Antibody Fv edits against a cyanobacterial DUF2283 protein

The target was a DUF2283 domain-containing protein from Cyanophyceae.

Target sequence: MNSIKYDPETDAAYLRIQDGNYIESEEISDGVILDYDENDNVIAVEFLGVSTLSPSHWQKLQSQLPAIAYGQLQAFFANPIHA

Starting Fv sequence: VH: QVQLPESGPRLVKPSETLSLTCSVSGERIIFRIYQWTWIRQHPGKGLEWIGNIYYNGKTRYSPSLKTRLTISIDTSKNQFYLRLNSATAADTAVYYCARIYSSFALPPSGEGGMAVWGQGTTVTVSS VL: DIVMTQSPLSLPVTPGEPASISCRSSQSLLNSDGNNLLDWYLQKPGQSPQLLIYLASNRASGVPDRFSGSGSGTYFTLKISRVEAEDVGVYYCMQDLKRLLTFGQGTKVEIK

Co-folded model of the target and the binder:
């Protein structure tokens, strides 16, 4: 499991969950995108507008993400200033 | 299938503004962590990067063009734009738009680099 | 600006033989994650450029196995193990380390 990456210039974040060939994406809530392979496995999570993500919005993601990925994202969003 | 056709006037008079549109089809322009890119190629020469725009409207410009250059995005039309002020004959080129996955992220397999390009549009700056 | 220098600038080839193109950068292209931010593109006659290799060594989707990329830091190589007639065109390296992208001058590959 890779670490979450954050880009403060574009206010975007990225987490690779597993290797896979990208086929399509789904925006599961505003600015939160799941990337899928051809077998519907989630291979990455993309975040747009990270600094505007509310605590309630973040909490709704818990049921939509793999448990390991949610743990990394929860720790990251608890400490939003890392760079 | 994602496509990036370029459009705009093919002839521009010196001192006027060179204006081009890249129309994105097959995906939403602000959907993923992409950079939307303009590249040009002078007659008989190599590729020259012009600039990028990100989903949040931030831009990065080639230092040589920066003072004359504006790149903008219209999410409702799914388009991004190039405006180059004070055109001269030296701006005569084929202009391409392209999509690049942001380099701060580790792309999914097959998603790196400028994997999607427009077909190019020739712009001539002549009196 | 990071300057990208390709060698050779012209490369006549015989089909079936290997070919090699080098690219040097004026600064290391290795980012803090250990990735080299170096791509290779091919522009076939009359076409838009197409991506061959990203992050120095990863083949883009649909690119044949005869293309490979290698190198790190400031020196990179694109190899074609067995050149085919469809491989003619101009090859460019490109860097994206500091969000100020630059291309090499190009290497023209043609059948001799």
């Amino acid at each position: 499991m890779n670490s979450i990456k954050y880009d403060p210039e574009t206010d975007a974040a990225y987490l690779r969950i597993q290797d896979g060939n990208y086929i399509e994406s789904e925006e599961i809530s505003d600015g939160v995108i799941l990337d899928y392979d051809e077998n519907d496995n989630v291979i990455a999570v993309e975040f747009l507008g990270v600094s505007t993500l509310s605590p309630s919005h973040w909490q709704k993601l818990q049921s939509q993400l793999p448990a390991i990925a949610y743990g990394q994202l929860q720790a990251f969003f608890a400490n939003p200033i890392h760079a | 299938q994602v496509q990036l056709p370029e459009s705009g006037p093919r002839l521009v008079k010196p001192s006027e503004t060179l204006s081009l549109t890249c129309s994105v089809s097959g995906e939403r322009i602000i959907f993923r962590i992409y950079q939307w890119t303009w590249i040009r190629q002078h007659p008989g020469k190599g590729l020259e990067w012009i600039g990028n725009i990100y989903y949040n409207g931030k831009t990065r410009y080639s230092p040589s063009l920066k003072t004359r250059l504006t790149i903008s995005i219209d999410t409702s039309k799914n388009q991004f734009y190039l405006r180059l002020n004070s055109a001269t004959a030296a701006d005569t080129a084929v202009y391409y738009c392209a999509r690049i996955y942001s380099s701060f992220a580790l792309p999914p397999s097959g998603e790196g680099g400028m994997a999607v390009w427009g077909q190019g549009t020739t712009v001539t700056v002549s009196s | 600006d990071i300057v990208m220098t390709q060698s050779p600038l012209s490369l006549p080839v015989t089909p079936g033989e290997p070919a090699s193109i080098s690219c040097r950068s004026s600064q290391s292209l290795l980012n803090s994650d250990g990735n080299n931010l170096l791509d290779w593109y091919l522009q076939k006659p009359g076409q838009s450029p197409q991506l061959l290799i990203y992050l120095a060594s990863n083949r883009a989707s649909g690119v044949p196995d005869r293309f490979s990329g290698s190198g790190s830091g400031t020196y990179f190589t694109l190899k074609i193990s067995r050149v085919e007639a469809e491989d003619v065109g101009v090859y460019y390296c490109m860097q994206d380390l500091k969000r100020l992208l630059t291309f090499g001058q190009g290497t023209k590959v043609e059948i001799k």

All structures and binding outcomes described here were predicted by computation, and none rests on an experimental measurement.

1. The first candidate combined H:I30R, H:S102F, H:A105V and H:P107S, and its predicted binding was stronger than that of the starting Fv. (H: and L: mark the heavy and light chains, target residues have no prefix, and each chain is numbered sequentially.) Where H:Ile30 had only grazed Leu48, arginine packed against it, hydrogen-bonded to its backbone and formed a salt bridge with Asp30, a natural partner for a positive charge. H:Phe102 reached Asp7 from a previously idle position. H:Val105 lost alanine's packing against Tyr14, while H:Ser107 settled against that ring and gave up proline's backbone hydrogen bond to Arg16. Elsewhere, H:Ile33 gained contact with Ala12, H:Leu106 lost its bond to Arg16, and H:Pro108 left Tyr22. The new contacts plausibly outweighed the losses, though no single edit could be credited. This candidate became the template, the best design so far and the basis for further edits.

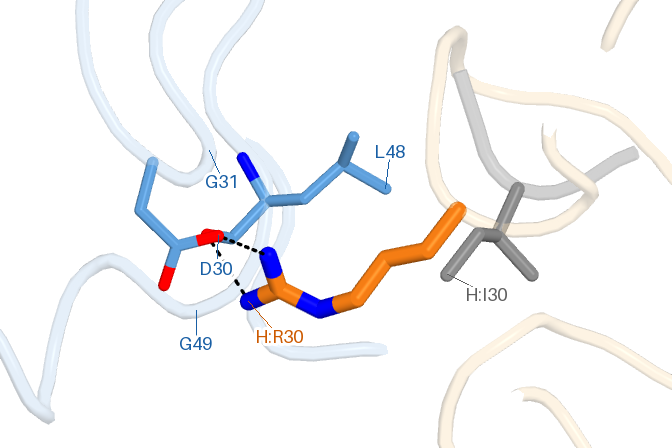
H:I30R near target Asp30, Gly31, Leu48 and Gly49, with the old side chain gray, the new one orange and the target residues blue. Dashes in these pictures mark polar contacts in a single prediction; a bond that most other predictions lack is treated as absent in the text.

2. Together, H:I33V, H:Y55K, H:V105A and L:D33N were expected to reduce affinity sharply. The complex could not be modelled reliably, so only the old contacts offered clues. H:Ile33 had packed against Ala12, Glu46 and Leu48, H:Tyr55 had hydrogen-bonded to the backbone of Thr10, Asp11 and Gly49, and L:Asp33 had paired with Lys5. Thinner packing and the loss of these polar links may each have contributed.

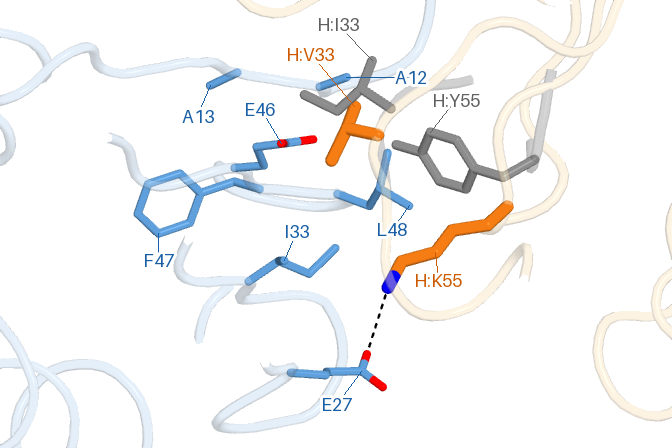
H:Y55K and H:I33V with target residues including Ala12, Glu27, Glu46 and Leu48.

3. With H:N56D and H:S109R, predicted binding was far weaker, and no dependable binding mode emerged. H:Asn56 had hydrogen-bonded to the backbone of Glu9 and Thr10; aspartate lacks its amide donor and would bring negative charge to an acidic loop. H:Ser109 had lightly touched Tyr14, Gly20, Tyr22 and Ile43, where arginine may have been too bulky.

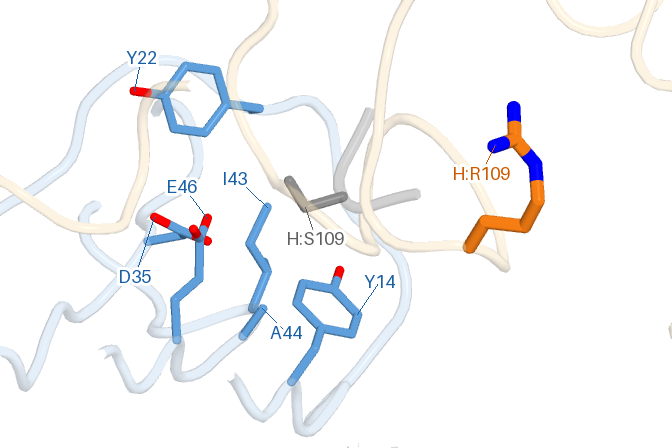
H:S109R laid onto the template's pose, near target Tyr14, Tyr22, Asp35, Ile43 and Glu46.

4. The candidate carrying H:Y54D, H:Y101S, H:F102S and H:G110A was predicted to bind much more weakly, and its placement was uncertain. The edits removed aromatic rings that had rested against Thr10 (H:Tyr54), Glu46 (H:Tyr101) and Asp7 (H:Phe102), and added a methyl group near Gly20 and Tyr22. The loss of so much packing surface was a likely cause.

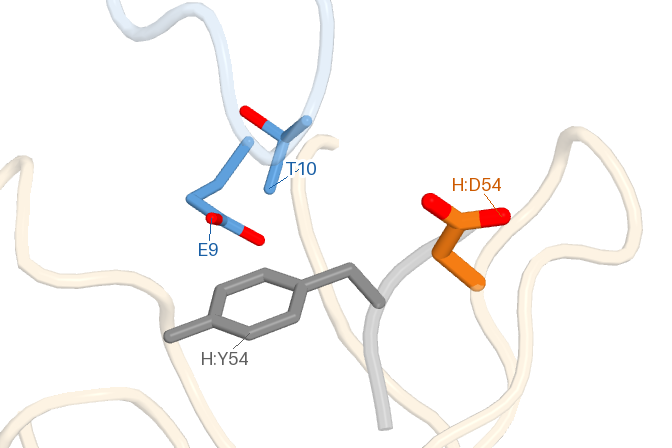
H:Y54D beside target Glu9 and Thr10.

5. On its own, H:Y101F was expected to reduce affinity. The tyrosine had hydrogen-bonded to Glu46 and packed against it, whereas phenylalanine held no lasting contact with the target. H:Phe31 also lost its packing against Ser25. Since the edit removed only a hydroxyl, that group's bond to Glu46 probably helped hold the ring at the interface.

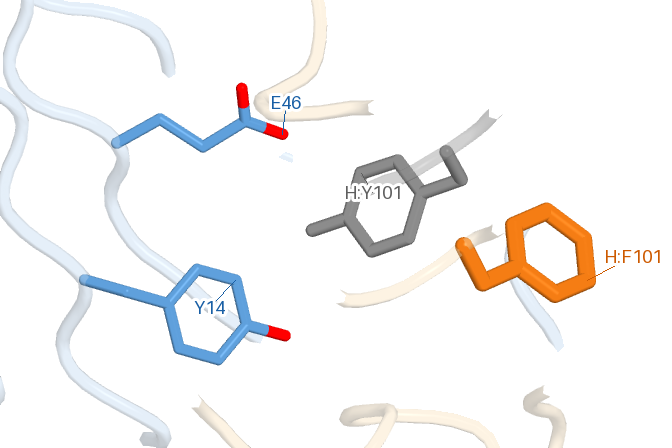
H:Y101F beside target Tyr14 and Glu46.

6. Pairing H:Y55R with H:S109G gave stronger predicted binding. The Fv shifted on the target, and H:Arg55 formed a salt bridge with Glu27 in place of tyrosine's hydrogen bonds to the target backbone and its packing against Thr10 and Leu48. H:Gly109 merely brushed Tyr22. H:Tyr54 gained a hydrogen bond to Thr10 and contact with Ala12, while H:Ile33 exchanged Ala12 for the target's Ile33. H:Arg30 stopped packing against Leu48, and H:Asn56 lost its bond to Thr10. A better charge match with this acidic region may explain the gain, although the glycine could also have helped. Both edits entered the template.

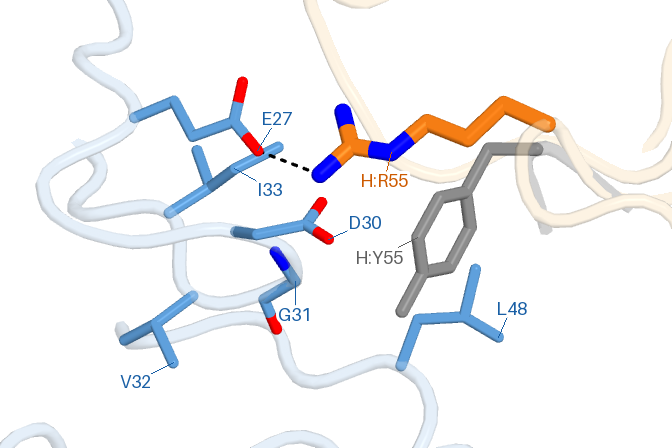
H:Y55R, with the old binder laid onto the new pose, near target Glu27, Asp30, Ile33 and Leu48.

7. For H:K58R, H:Y101A, H:S107D and L:R99L, a large loss of affinity was predicted. No trustworthy complex was obtained. In the template, H:Lys58 had lain against Thr10, H:Ser107 against Tyr14, and L:Arg99 just within reach of Glu9. Removing the H:Tyr101 bond to Glu46 was a reasonable suspect given candidate 5, but the other edits may have added to the cost.

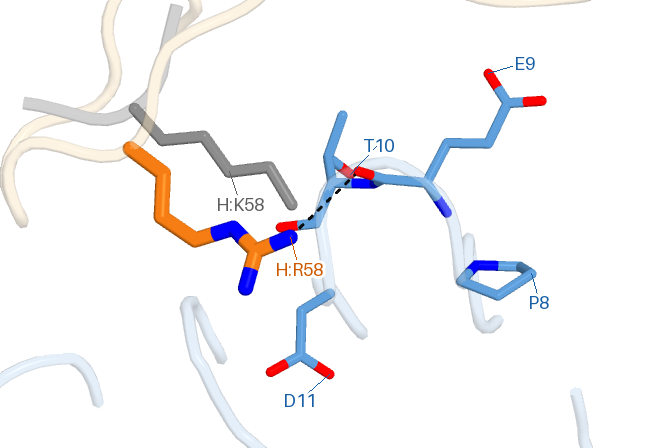
H:K58R beside target Pro8, Glu9, Thr10 and Asp11.

8. The edits H:R55S, H:Y101L, H:F102E and L:K98Q left predicted binding far weaker. H:Ser55 lost the Glu27 salt bridge and only skimmed Leu48. H:Leu101 did not retain Glu46, H:Glu102 lost phenylalanine's packing against Ala13, Tyr14 and Glu46, and L:Gln98 gave up a faint contact with Glu9. The Fv moved, gaining contacts through H:Arg30 and H:Arg32 but losing others through H:Ile33 and H:Tyr54. Replacing aromatic and positive groups while adding a carboxylate probably suited this acidic surface poorly.

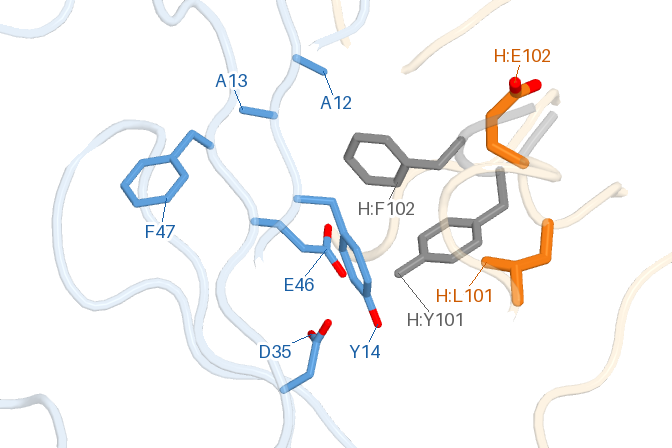
H:F102E and H:Y101L with target residues including Ala13, Tyr14, Asp35 and Glu46.

9. Combining H:R32I, H:R55L, H:Y101W and L:D33K was expected to reduce affinity greatly, and the binding mode was left unresolved. H:Arg32 had formed salt bridges with Asp35 and Glu46, and H:Arg55 with Glu27; hydrophobic replacements cannot make these. Tryptophan lacks the hydroxyl that had bonded to Glu46, and L:Lys33 may have turned an attraction to Lys5 into repulsion.

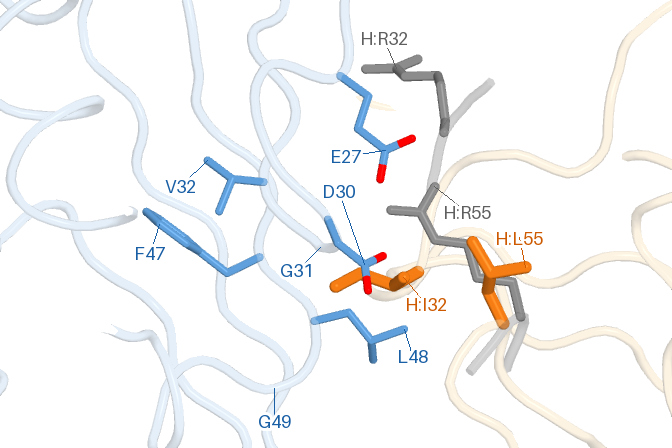
H:R32I and H:R55L laid onto the template's pose, near target Glu27, Asp30, Phe47 and Leu48.

10. Predicted binding after H:N56T and L:K98D was much weaker, with no credible arrangement of the complex. H:Asn56 had packed against Leu48, where a β-branched threonine might fit differently. L:Lys98 had been in marginal contact with Glu9, which could repel an aspartate. These modest contacts did not clearly account for so large a drop.

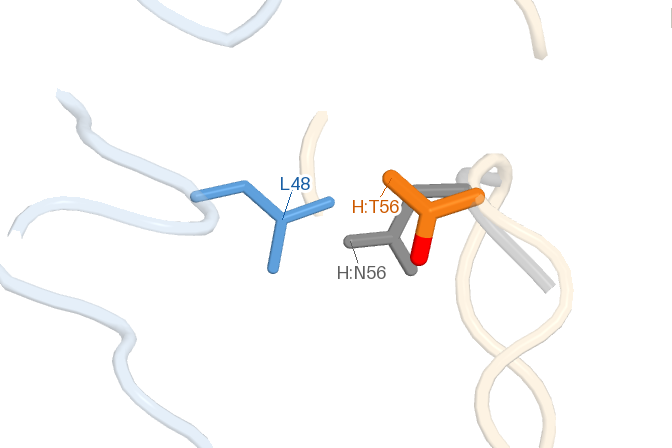
H:N56T laid onto the template's pose, beside target Leu48.

11. A candidate with H:R32I, H:R55D, L:D33E and L:R99K had far lower predicted affinity and could not be placed with confidence. The light-chain edits conserved charge near Lys5 and Glu9. The heavy-chain edits seemed the likelier cause, since they removed the arginine paired with Asp35 and Glu46 and reversed the charge facing Glu27.

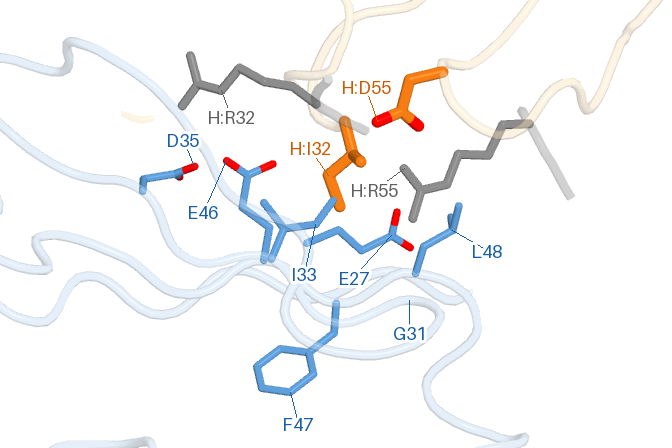
H:R32I and H:R55D with target residues including Glu27, Asp35, Glu46 and Leu48.

12. The single edit H:E111D was expected to enhance affinity. Neither glutamate nor the shorter aspartate kept a persistent contact with the target, so the contacts did not explain the gain. An indirect effect on the shape of CDR-H3 was possible. The edit was carried into the template.

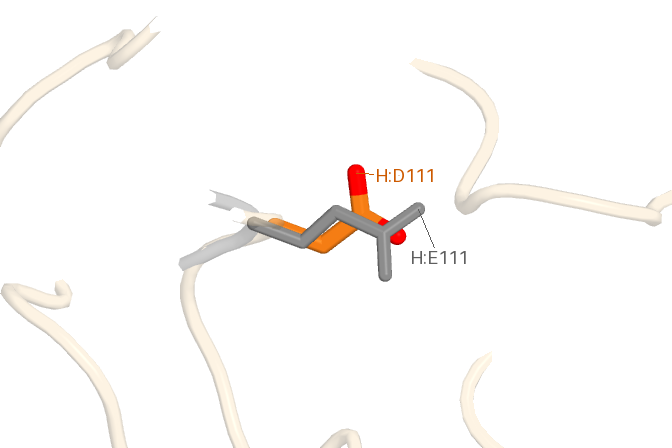
H:E111D, with no target residue close enough to be drawn.

13. When H:F31H was joined by H:M114R, predicted binding became far weaker. H:Phe31 had packed against Ser25, whereas histidine made only glancing contact with Tyr22, Glu24, Ser25 and target Ile33. Neither H:Met114 nor H:Arg114 engaged the target, though the new charge might have disturbed the Fv internally. H:Phe102 traded Tyr14 for Ala12, H:Tyr54 lost its hydrogen bond to Thr10, and H:Val105 left Lys5, suggesting a broadly loosened interface.

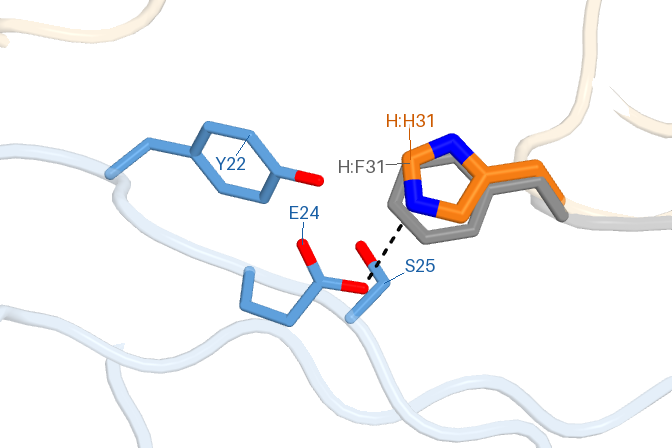
H:F31H beside target Tyr22, Glu24 and Ser25.

14. H:F31H with L:R99K was expected to reduce affinity substantially. Histidine hydrogen-bonded to Tyr22 instead of packing against Ser25. L:Lys99 kept the Asp7 salt bridge but lost arginine's packing across Asp7, Glu9 and Thr10. Elsewhere, H:Ile33, H:Tyr101 and H:Phe102 gained packing, while H:Arg55, H:Phe104 and L:Lys98 lost some. Preserving a ring and a charge apparently did not replace the fit of the original side chains.

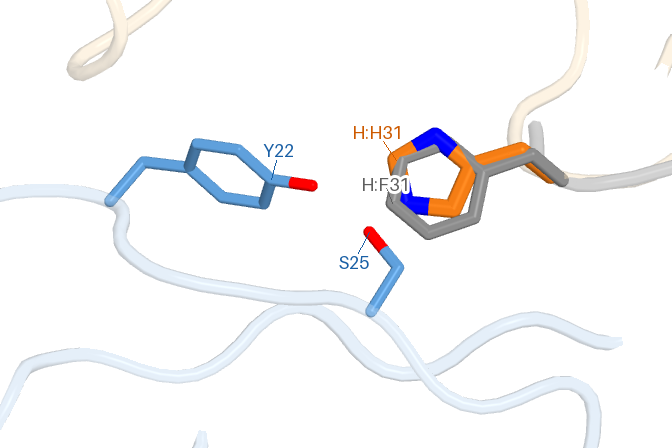
H:F31H with target Tyr22 and Ser25.

15. Introduced alone, H:G110M made predicted binding much weaker, and no reliable complex resulted. H:Gly110 had made no sustained target contact, so no lost interaction explained the outcome. Glycine may have allowed a loop conformation or a close approach that was less favorable with methionine.

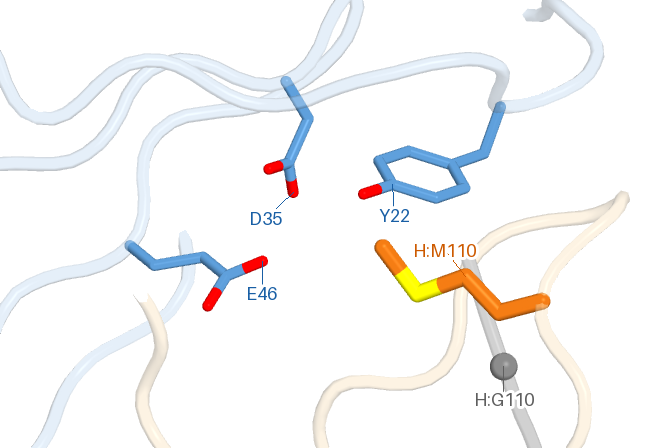
H:G110M near target Tyr22, Asp35 and Glu46.

16. With H:F31H and H:G110M together, predicted affinity fell far below the template's. Here the complex could be modelled: H:His31 exchanged Ser25 packing for a hydrogen bond to Tyr22, and H:Met110 rested against the same tyrosine. H:Phe104 gained Tyr14 and H:Ser107 bonded to the Gly20 backbone, but H:Phe102 lost Ala13 and Glu46, and H:Tyr54 lost its bond to Thr10. Methionine could thus be accommodated, seemingly at the expense of more useful contacts.

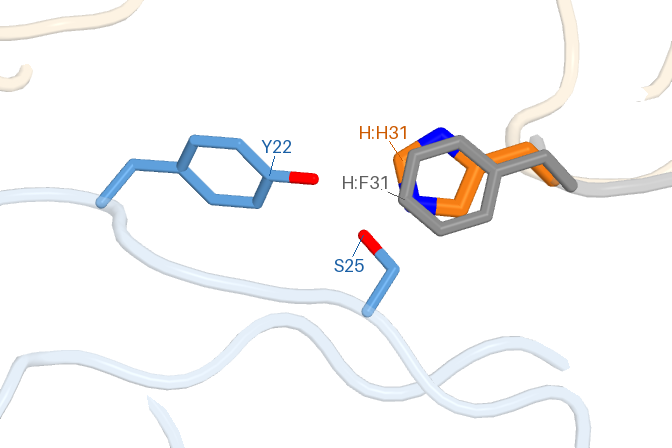
H:F31H next to target Tyr22 and Ser25.

The best design overall was candidate 12, which carried H:I30R, H:Y55R, H:S102F, H:A105V, H:P107S, H:S109G and H:E111D with an unchanged light chain. Its predicted binding was far stronger than that of the starting Fv, although its interface was modelled with only moderate confidence.

Final Fv sequence: VH: QVQLPESGPRLVKPSETLSLTCSVSGERIRFRIYQWTWIRQHPGKGLEWIGNIYRNGKTRYSPSLKTRLTISIDTSKNQFYLRLNSATAADTAVYYCARIYFSFVLSPGGDGGMAVWGQGTTVTVSS VL: DIVMTQSPLSLPVTPGEPASISCRSSQSLLNSDGNNLLDWYLQKPGQSPQLLIYLASNRASGVPDRFSGSGSGTYFTLKISRVEAEDVGVYYCMQDLKRLLTFGQGTKVEIK

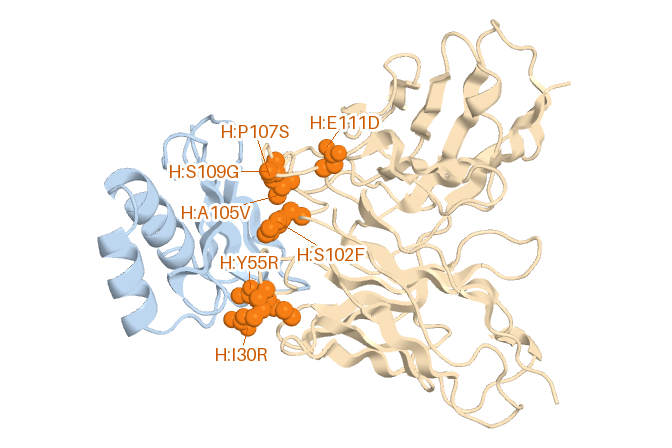
The whole final complex, with the target pale blue, the binder pale orange and the side chains that differ from the start as orange spheres.

The predictions favored a binder that met this target's acidic residues with arginines: H:Arg30 and H:Arg55 at Glu27 and Asp30, H:Arg32 at Glu46, and L:Arg99 at Asp7. The unedited H:Arg60 paired with Glu9. Across the target's strands, they favored hydrophobic and aromatic packing, with H:Ile33 against target Ile33, Glu46 and Leu48, H:Phe31 against Ser25, and H:Phe102 against Ala13, Tyr14 and Glu46, alongside the unedited H:Phe104 over Lys5 to Asp7. H:Tyr54 and H:Tyr101 supplied hydrogen bonds to Thr10 and Glu46, respectively. Further along CDR-H3, the preferred residues were small: H:Gly109, H:Gly110 and H:Asp111.

Only the preferences for H:Tyr101, H:Gly110 and H:Asp111 were isolated by single edits; the rest were inferred from combinations and modelled contacts. Within that limit, the predictions argued against removing the H:Tyr101 hydroxyl, adding bulk at H:Gly109 or H:Gly110, replacing H:Phe31 with histidine, stripping out interface aromatics or arginines, and placing negative charge opposite the target's carboxylates.